The antibody Fv covered a mostly helical patch on an eCIS core domain-containing protein from Bacteroidota. Leucine, valine and cysteine side chains lay there among glutamates and lysines, bordered by residues from near the target's N-terminus. All structures and effects on binding described here were predicted by computation, and none was measured.

Target sequence: MDVKDIRIKEKSLKARIAAWVLGVDNVAFTLGKTIYLHNASKLEFLCDERWVKHELEHVEQFRRHGFLPFVFKYFIETLRKGYYNNKYEVEARQAERR

Starting Fv: VH: QVQLVQSGAEVKKPGASVKVSCKASGYSYDIFIINWVRQATGQGLEWMGWIHLLVGETGYAQKFQGRVTMTRNTSISTAYMELSSLRSEDTAVYYCARLIYIDGSGYFDYWGQGTTVTVSS VL: QSVLTQPPSVSAAPGQKVTISCSGSSSNIGSRGVSWYQQLPGTAPKLLIYDNNKRASGIPDRFSGSKSGTSATLGITGLQTGDEADYYCGTFDYKDEVYFVFGGGTKLTVL

In silico complex, binder last:
Amino acid sequence: MDVKDIRIKEKSLKARIAAWVLGVDNVAFTLGKTIYLHNASKLEFLCDERWVKHELEHVEQFRRHGFLPFVFKYFIETLRKGYYNNKYEVEARQAERR
Amino acid sequence: QVQLVQSGAEVKKPGASVKVSCKASGYSYDIFIINWVRQATGQGLEWMGWIHLLVGETGYAQKFQGRVTMTRNTSISTAYMELSSLRSEDTAVYYCARLIYIDGSGYFDYWGQGTTVTVSS
Amino acid sequence: QSVLTQPPSVSAAPGQKVTISCSGSSSNIGSRGVSWYQQLPGTAPKLLIYDNNKRASGIPDRFSGSKSGTSATLGITGLQTGDEADYYCGTFDYKDEVYFVFGGGTKLTVL
């Protein structure tokens, strides 16, 4: 996995909005090479191996598909299958176990 | 089994810099957080900071902010700690240790053998 | 001026029991798991106890840990001369930023 130039941003408005929309207390939200955190410190996130692997798979998905194409594909997949069964989320959960 | 092997002893003059390496081997290299801890002769353990080997993020203790730099080379699974503007009170054994954090519990399960840094005129 | 306070030394005879205390605050011991480390003379520290009371691999059951409120305790029974070492508690502190802190250390002498 190529992780050069990854950025992690704490207390992100984007992640806060995502948490509010999803009705959860904390979230990591990946766009491109940037991982946005809400209600989790950088260290807490980085210490959670499964969580880090999950988000790094999203970074790789952005690289493979291209930024805007992936946003579109992810959105359509969510409409078809819902968040949990979205194939890109399934891939990210599989990455937690590798 | 995880092993942490550190570079050899260093002797430095005041005002110089030292760079200590810590090579990690074993499982889970890609999610590996190394912390640096030092110990002056006859003193306790002093936490200096951490680096994530995969992502390269760092965090430093306030006492060392501005003087310490932690880097890594992911291709060889090696962390580095560089301490600049050395003083005699920086004479210590410097350890690297792997951090494990699960469910609100953080601890160091593997430690390097230590690197003695002596700062003298 | 350690954030975590330990007695500087304790001693007991071989075969006896000793306890080593570690006092902290709500931002560290009160909210997070405590770990204990043994440092034999001239060696690197070694993990004994993690998550308050769990023994690391290969650590005999005569080493035990507990936590109550903002204090933690390491217990050692059946003292052996080989237990003569420095002992450190450690935990994360969540006051302003997340960082790790050690106790000042306790020198155990087996007489």

Residues are numbered sequentially along each chain, without an antibody numbering scheme. Binder residues are marked heavy or light, and all others belong to the target. In the starting model, the heavy-chain loops gathered around target L43, L46 and C47, while the light chain met L43 and E44. Each round added one or more mutations to the best design so far, called the template, and was judged against it.

Round 1 combined heavy I33T in CDR-H1 with light Y99K in CDR-L3, and the result was a far better predicted binder. The isoleucine had rested against target L43, L46 and C47. The smaller, more polar threonine kept L46 and C47, and a backbone-to-backbone hydrogen bond appeared between heavy Y101 and target C47. Light position 99 had no steady contact with either side chain. Reduced bulk at heavy 33 may have let the backbones approach, but the mutations were not tested separately. Both entered the template.

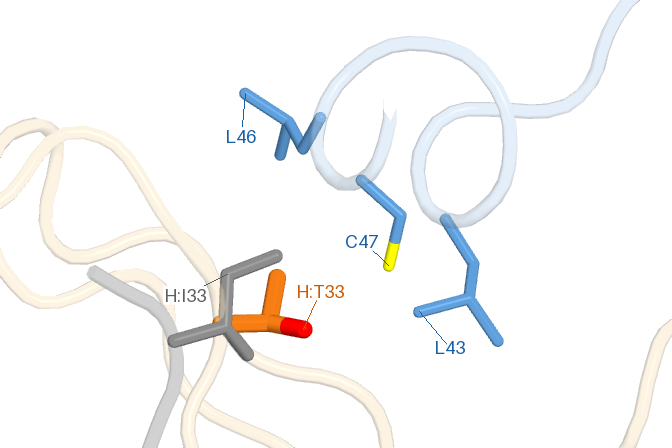
Heavy I33T beside target L43, L46 and C47, with the old side chain in gray, the new one in orange and target residues in blue. Only one of the repeated predictions is pictured each time, with dashes for its possible hydrogen bonds; some don't hold up in repeat predictions, and the text doesn't count them.

In round 2, heavy H52T in CDR-H2 was disfavored by the calculation. Threonine still touched target L46, as histidine had, while heavy T33 exchanged its packing against L46 for a hydrogen bond to that residue's backbone. A short, branched side chain probably covered the leucine less well than the flat imidazole ring.

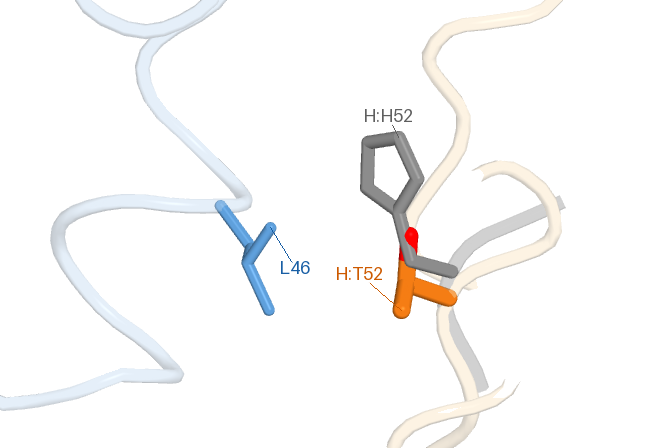
Heavy H52T beside target L46.

Round 3 tried heavy H52M at the same position and brought a large predicted loss. The variant could not be placed reliably on the target, so no new contacts could be assigned. Methionine is hydrophobic and flexible, which suggested that histidine suited L46 through its shape or polarity. Histidine stayed.

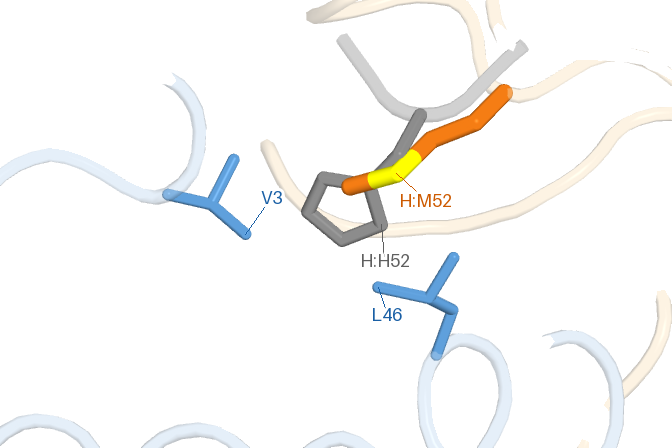
Heavy H52M with target V3 and L46.

With heavy I31A in CDR-H1, the round 4 variant was predicted to bind more weakly. Isoleucine had lain across target E49, V52 and K53 on a helix, whereas alanine made no steady contact. Its methyl group was presumably too short to reach the valine or the aliphatic stems of the charged residues.

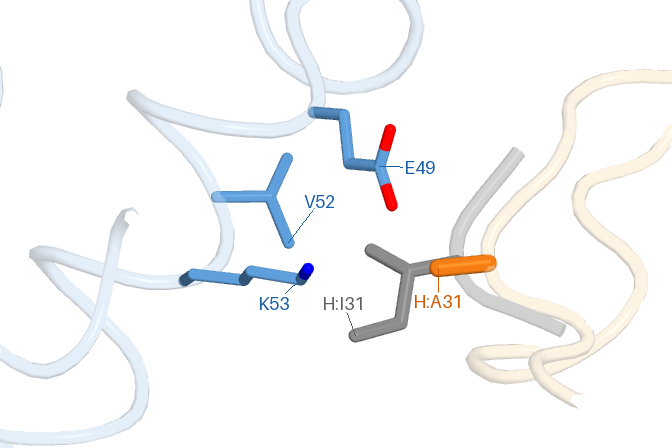
Heavy I31A with target E49, V52 and K53.

Round 5 introduced heavy V55L in CDR-H2, which was predicted to be advantageous. Valine had touched target L46, and the longer leucine reached V3 in the N-terminal loop instead. Elsewhere, framework residue heavy W47 came against L43, and heavy E57 against I8 in a strand. The benefit plausibly came from this wider nonpolar coverage, and the leucine was carried forward.

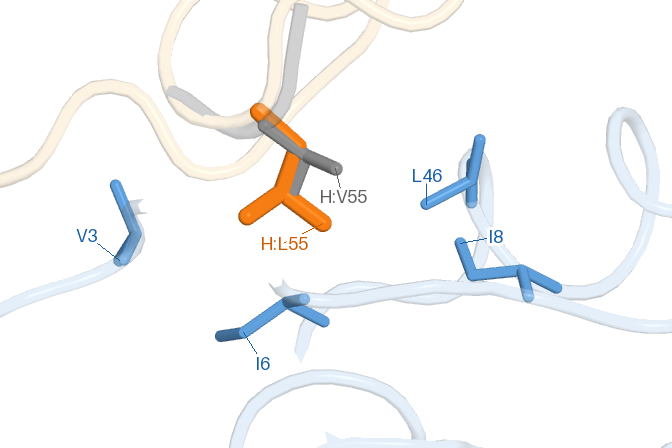
Heavy V55L among target V3, I6, I8 and L46.

In round 6, light R32Y in CDR-L1 gave a design predicted to bind more tightly. Arginine had formed a salt bridge with target E44; tyrosine both hydrogen-bonded to that glutamate and packed against it. Light V98 also met E44, while light Y94 lost its hydrogen bond and packing there. A salt bridge must repay the cost of stripping water from its charges, so a neutral donor on a broad ring may have been the better partner. The tyrosine joined the template.

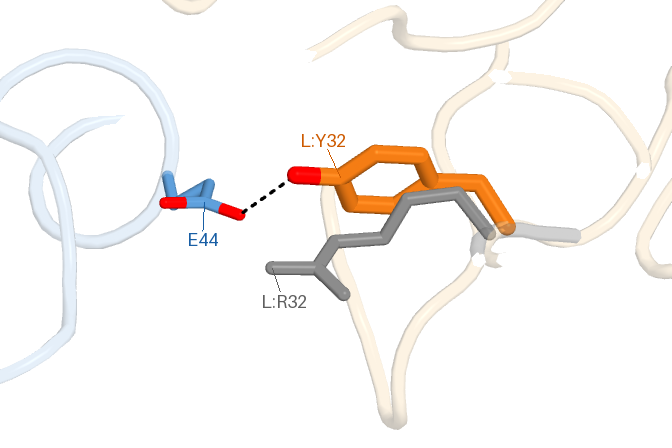
Light R32Y beside target E44.

Light V98S in CDR-L3, tested in round 7, was predicted to be tolerated, with no clear change. Valine had leaned on target S41 and E44, whereas serine made a hydrogen bond to S41. The polar interaction apparently made up for the lost packing, and the template kept its valine.

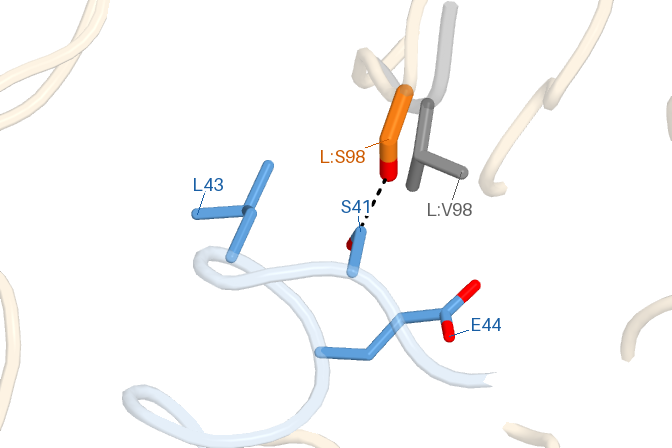
Light V98S with target S41, L43 and E44.

Round 8 placed heavy W50I in CDR-H2 and produced a much poorer predicted binder. Tryptophan had spanned target K42, L43 and L46, but isoleucine reached only L43, and heavy L99 lost its own contact with that leucine. New contacts formed between heavy L55 and L56 and between light V98 and L43, and the heavy T58 backbone hydrogen-bonded to K42. These scattered additions seemingly could not replace a broad indole surface at the center of the site.

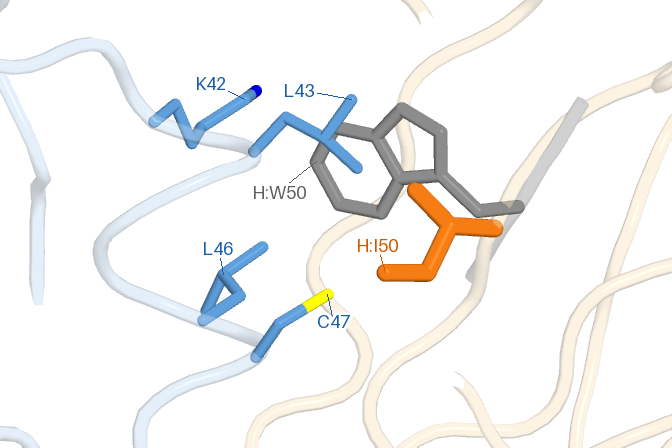
Heavy W50I with target K42, L43, L46 and C47.

In round 9, heavy D30N in CDR-H1 left predicted binding about the same. The aspartate had been near the like charge of target E49 in the starting model, but it had no steady contact in the current template, and neither did asparagine. Heavy Y27 gained a hydrogen bond and packing with E49 to no evident benefit, and the mutation was not retained.

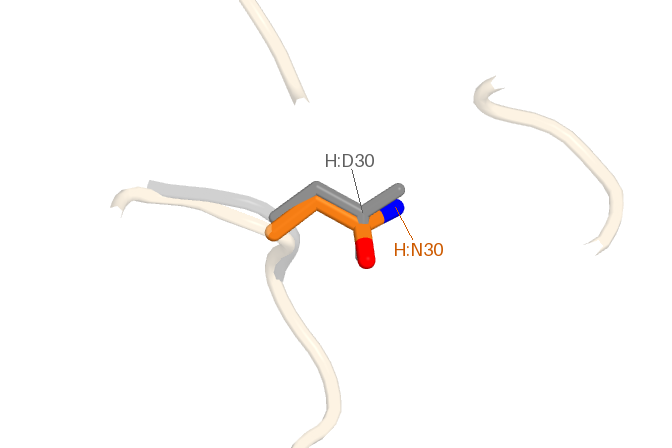
Heavy D30N, with no target residue close enough to be drawn.

Round 10 paired heavy I31E with light D96E in CDR-L3, and the combination was predicted to be damaging. Packing against target E49, V52 and K53 gave way to a carboxylate close to that of E49. Heavy T33 again traded packing on L46 for a hydrogen bond to its backbone, and light position 96 had no steady contact before or after. Lost packing and charge repulsion at heavy 31 were the likelier causes, in keeping with the alanine result, although the pairing left this unproven.

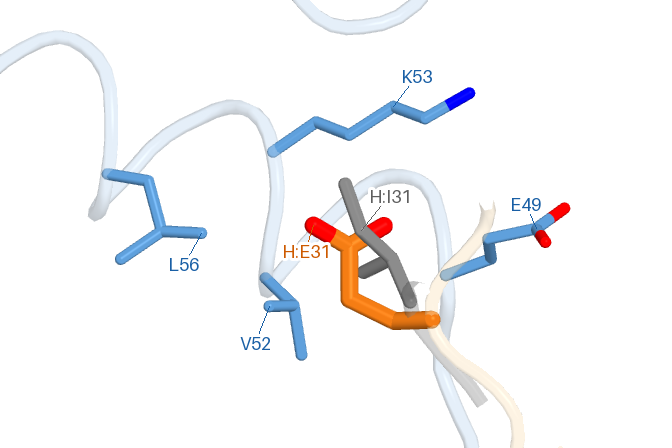
Heavy I31E with target E49, V52, K53 and L56.

Heavy Y101R in CDR-H3, the mutation of round 11, was roughly neutral in the calculation. Arginine preserved the tyrosine's packing against target E44 and C47 and its main-chain hydrogen bond with C47. It added contact with D48 and a hydrogen bond to the E44 backbone, while light F92 lost touch with E44. The position seemed to accept either long side chain with the backbone pairing intact. Tyrosine remained in the template.

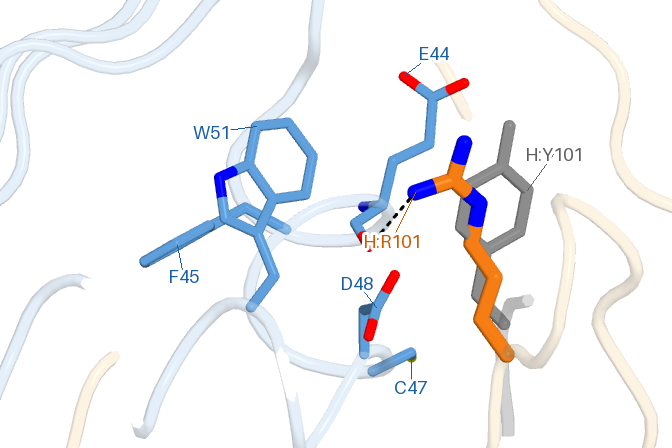
Heavy Y101R among target E44, F45, C47, D48 and W51.

Round 12 tested light Y32R/V98Y, and this variant was predicted to bind far more weakly. Arginine packed against target E44 and restored the salt bridge, but tyrosine at light 98 lost the valine's contacts with S41 and E44 and made no steady ones of its own. Heavy T33 picked up L43. Undoing the round 6 mutation probably accounted for part of the loss, and a ring too large for light 98 may have added to it, though that mutation was never tested alone.

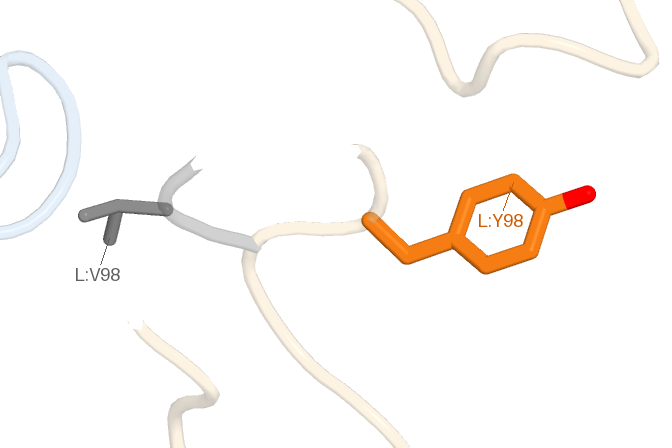
Light V98Y, with the old binder laid onto the new pose and no target residue close enough to be drawn.

In round 13, heavy L54I in CDR-H2 yielded a poorer predicted binder. Both isomers touched target V3, and the only contact lost was that of heavy T33 with L46. Branching nearer the backbone may have disturbed the fit of the loop, but the contacts explained little.

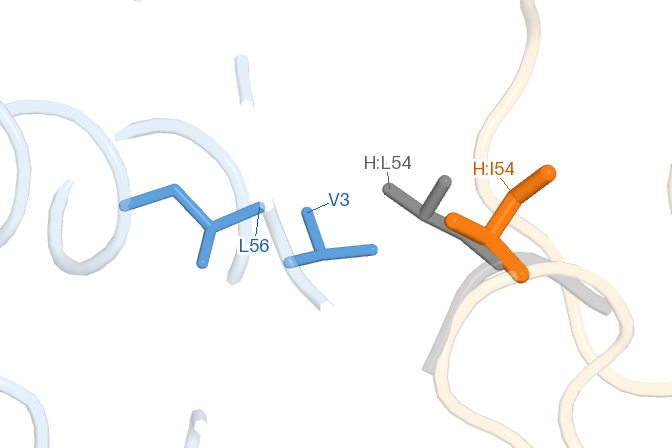
Heavy L54I with target V3 and L56.

Round 14 made the CDR-H3 mutation heavy L99Y, which the calculation strongly disfavored. Leucine had sat against target L43 and C47, and with tyrosine no dependable model of the complex emerged. A larger, rigid ring tipped with a hydroxyl was probably hard to accommodate in this central, nonpolar spot.

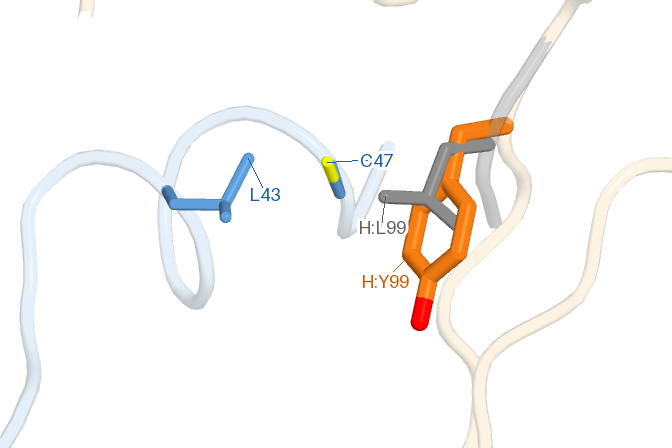
Heavy L99Y beside target L43 and C47.

Light V98L followed in round 15 and gave a predicted loss. Leucine kept the valine's contacts with target S41 and E44 and extended to L43, but light F92 no longer packed against E44. Taken with the serine and tyrosine variants, this suggested that the position suited small side chains, and that extra reach came at a neighbor's expense.

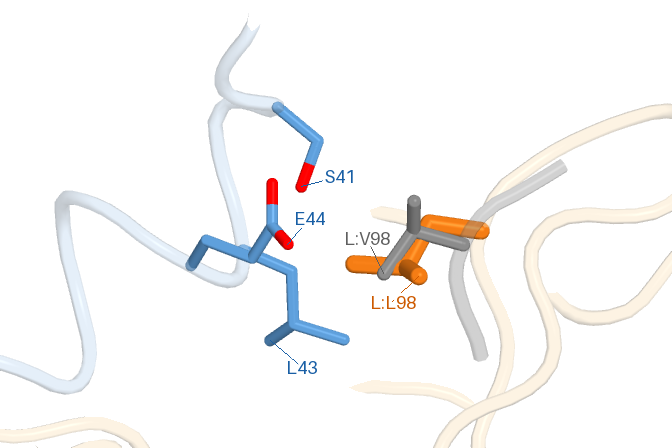
Light V98L with target S41, L43 and E44.

Round 16 joined heavy T33R to light Y32T, a pair predicted to be severely damaging. In the template, heavy T33 had fitted against target L46 and C47, and light Y32 had engaged E44. The variant's placement was too uncertain for its contacts to be read. Arginine may have crowded the heavy-chain site, and threonine may have fallen short of E44, but their shares of the loss could not be separated.

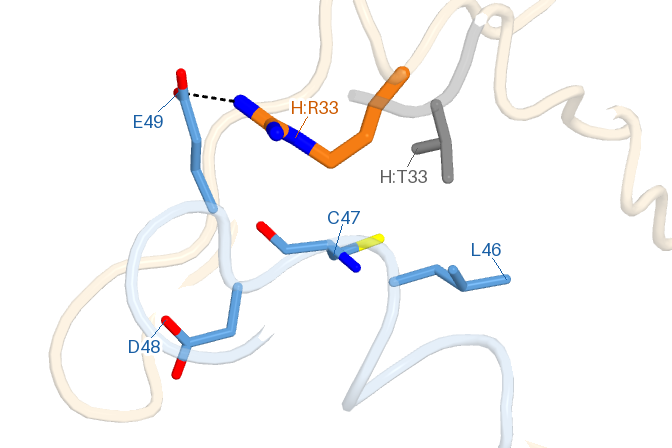
Heavy T33R with target L46, C47, D48 and E49.

In round 17, heavy L55I made no appreciable difference to predicted binding. Leucine's packing against target V3 was replaced by glancing contacts with V3, L46 and V52. Several faint nonpolar touches apparently served about as well as the firmer one, and leucine was kept.

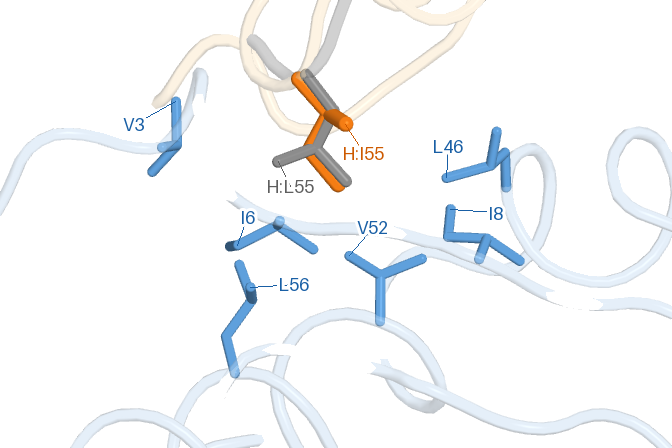
Heavy L55I among target V3, I6, I8, L46, V52 and L56.

Round 18 examined heavy F32I in CDR-H1, which was predicted to be tolerated without clear gain. Phenylalanine had only grazed target L46, and isoleucine only grazed E49. Around it, heavy R98 formed a salt bridge with E49, heavy I100 packed against the same residue, and heavy T33 switched from packing on L46 to hydrogen-bonding with its backbone. These rearrangements brought no net advantage in the calculation, so the template stood.

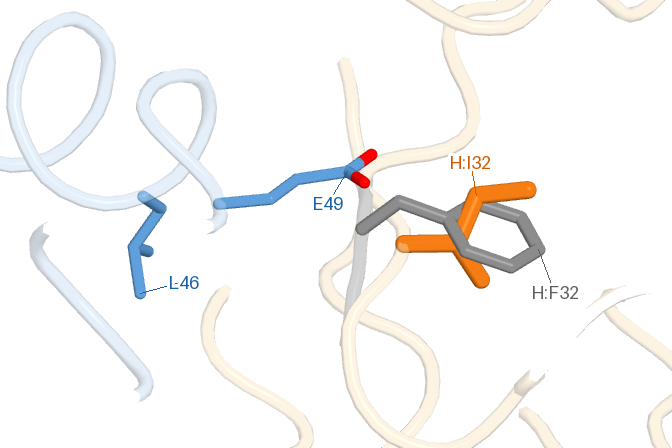
Heavy F32I with target L46 and E49.

The best design of the series was the template set in round 6, carrying heavy I33T/V55L and light R32Y/Y99K. It was a far better predicted binder than the starting Fv, although its interface was modelled with only moderate confidence.

Final Fv: VH: QVQLVQSGAEVKKPGASVKVSCKASGYSYDIFTINWVRQATGQGLEWMGWIHLLLGETGYAQKFQGRVTMTRNTSISTAYMELSSLRSEDTAVYYCARLIYIDGSGYFDYWGQGTTVTVSS VL: QSVLTQPPSVSAAPGQKVTISCSGSSSNIGSYGVSWYQQLPGTAPKLLIYDNNKRASGIPDRFSGSKSGTSATLGITGLQTGDEADYYCGTFDYKDEVKFVFGGGTKLTVL

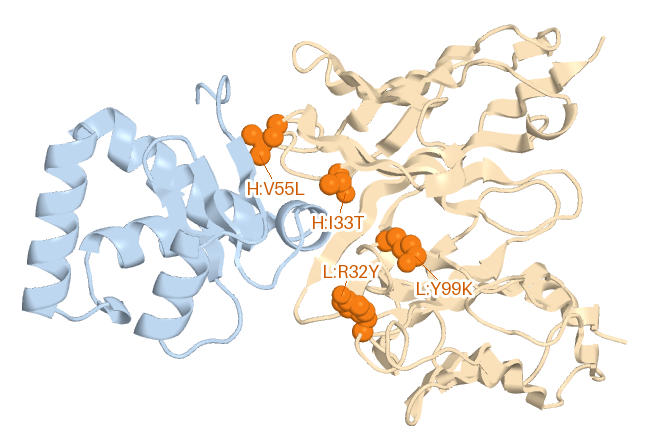
The whole final complex, with the target in pale blue, the binder in pale orange and the side chains that differ from the start as orange spheres.

Overall, the predictions favored a closely fitted cover over target L43, L46 and C47. This called for the broad ring of heavy W50, histidine at heavy 52 and leucine at heavy 99. A compact threonine at heavy 33 also appeared to suit the site, though its predicted gain was seen only together with light Y99K. Heavy 101 paired with the C47 backbone and could be tyrosine or arginine.

Around that center, the calculation preferred aliphatic side chains with enough reach: isoleucine at heavy 31 for E49, V52 and K53, leucine at heavy 54 for V3, and leucine or isoleucine beside it at heavy 55. At E44 it favored a hydrogen-bonding tyrosine over arginine at light 32, with a small valine or serine at light 98. Heavy E57 supplied a salt bridge to K42 but was never varied. The predictions argued against shrinking heavy 31 or 50, replacing heavy H52 with threonine or methionine, and adding bulk at heavy 99 or light 98. On the less direct evidence of paired mutations, they also disfavored arginine at heavy 33 and a negative charge at heavy 31, facing E49.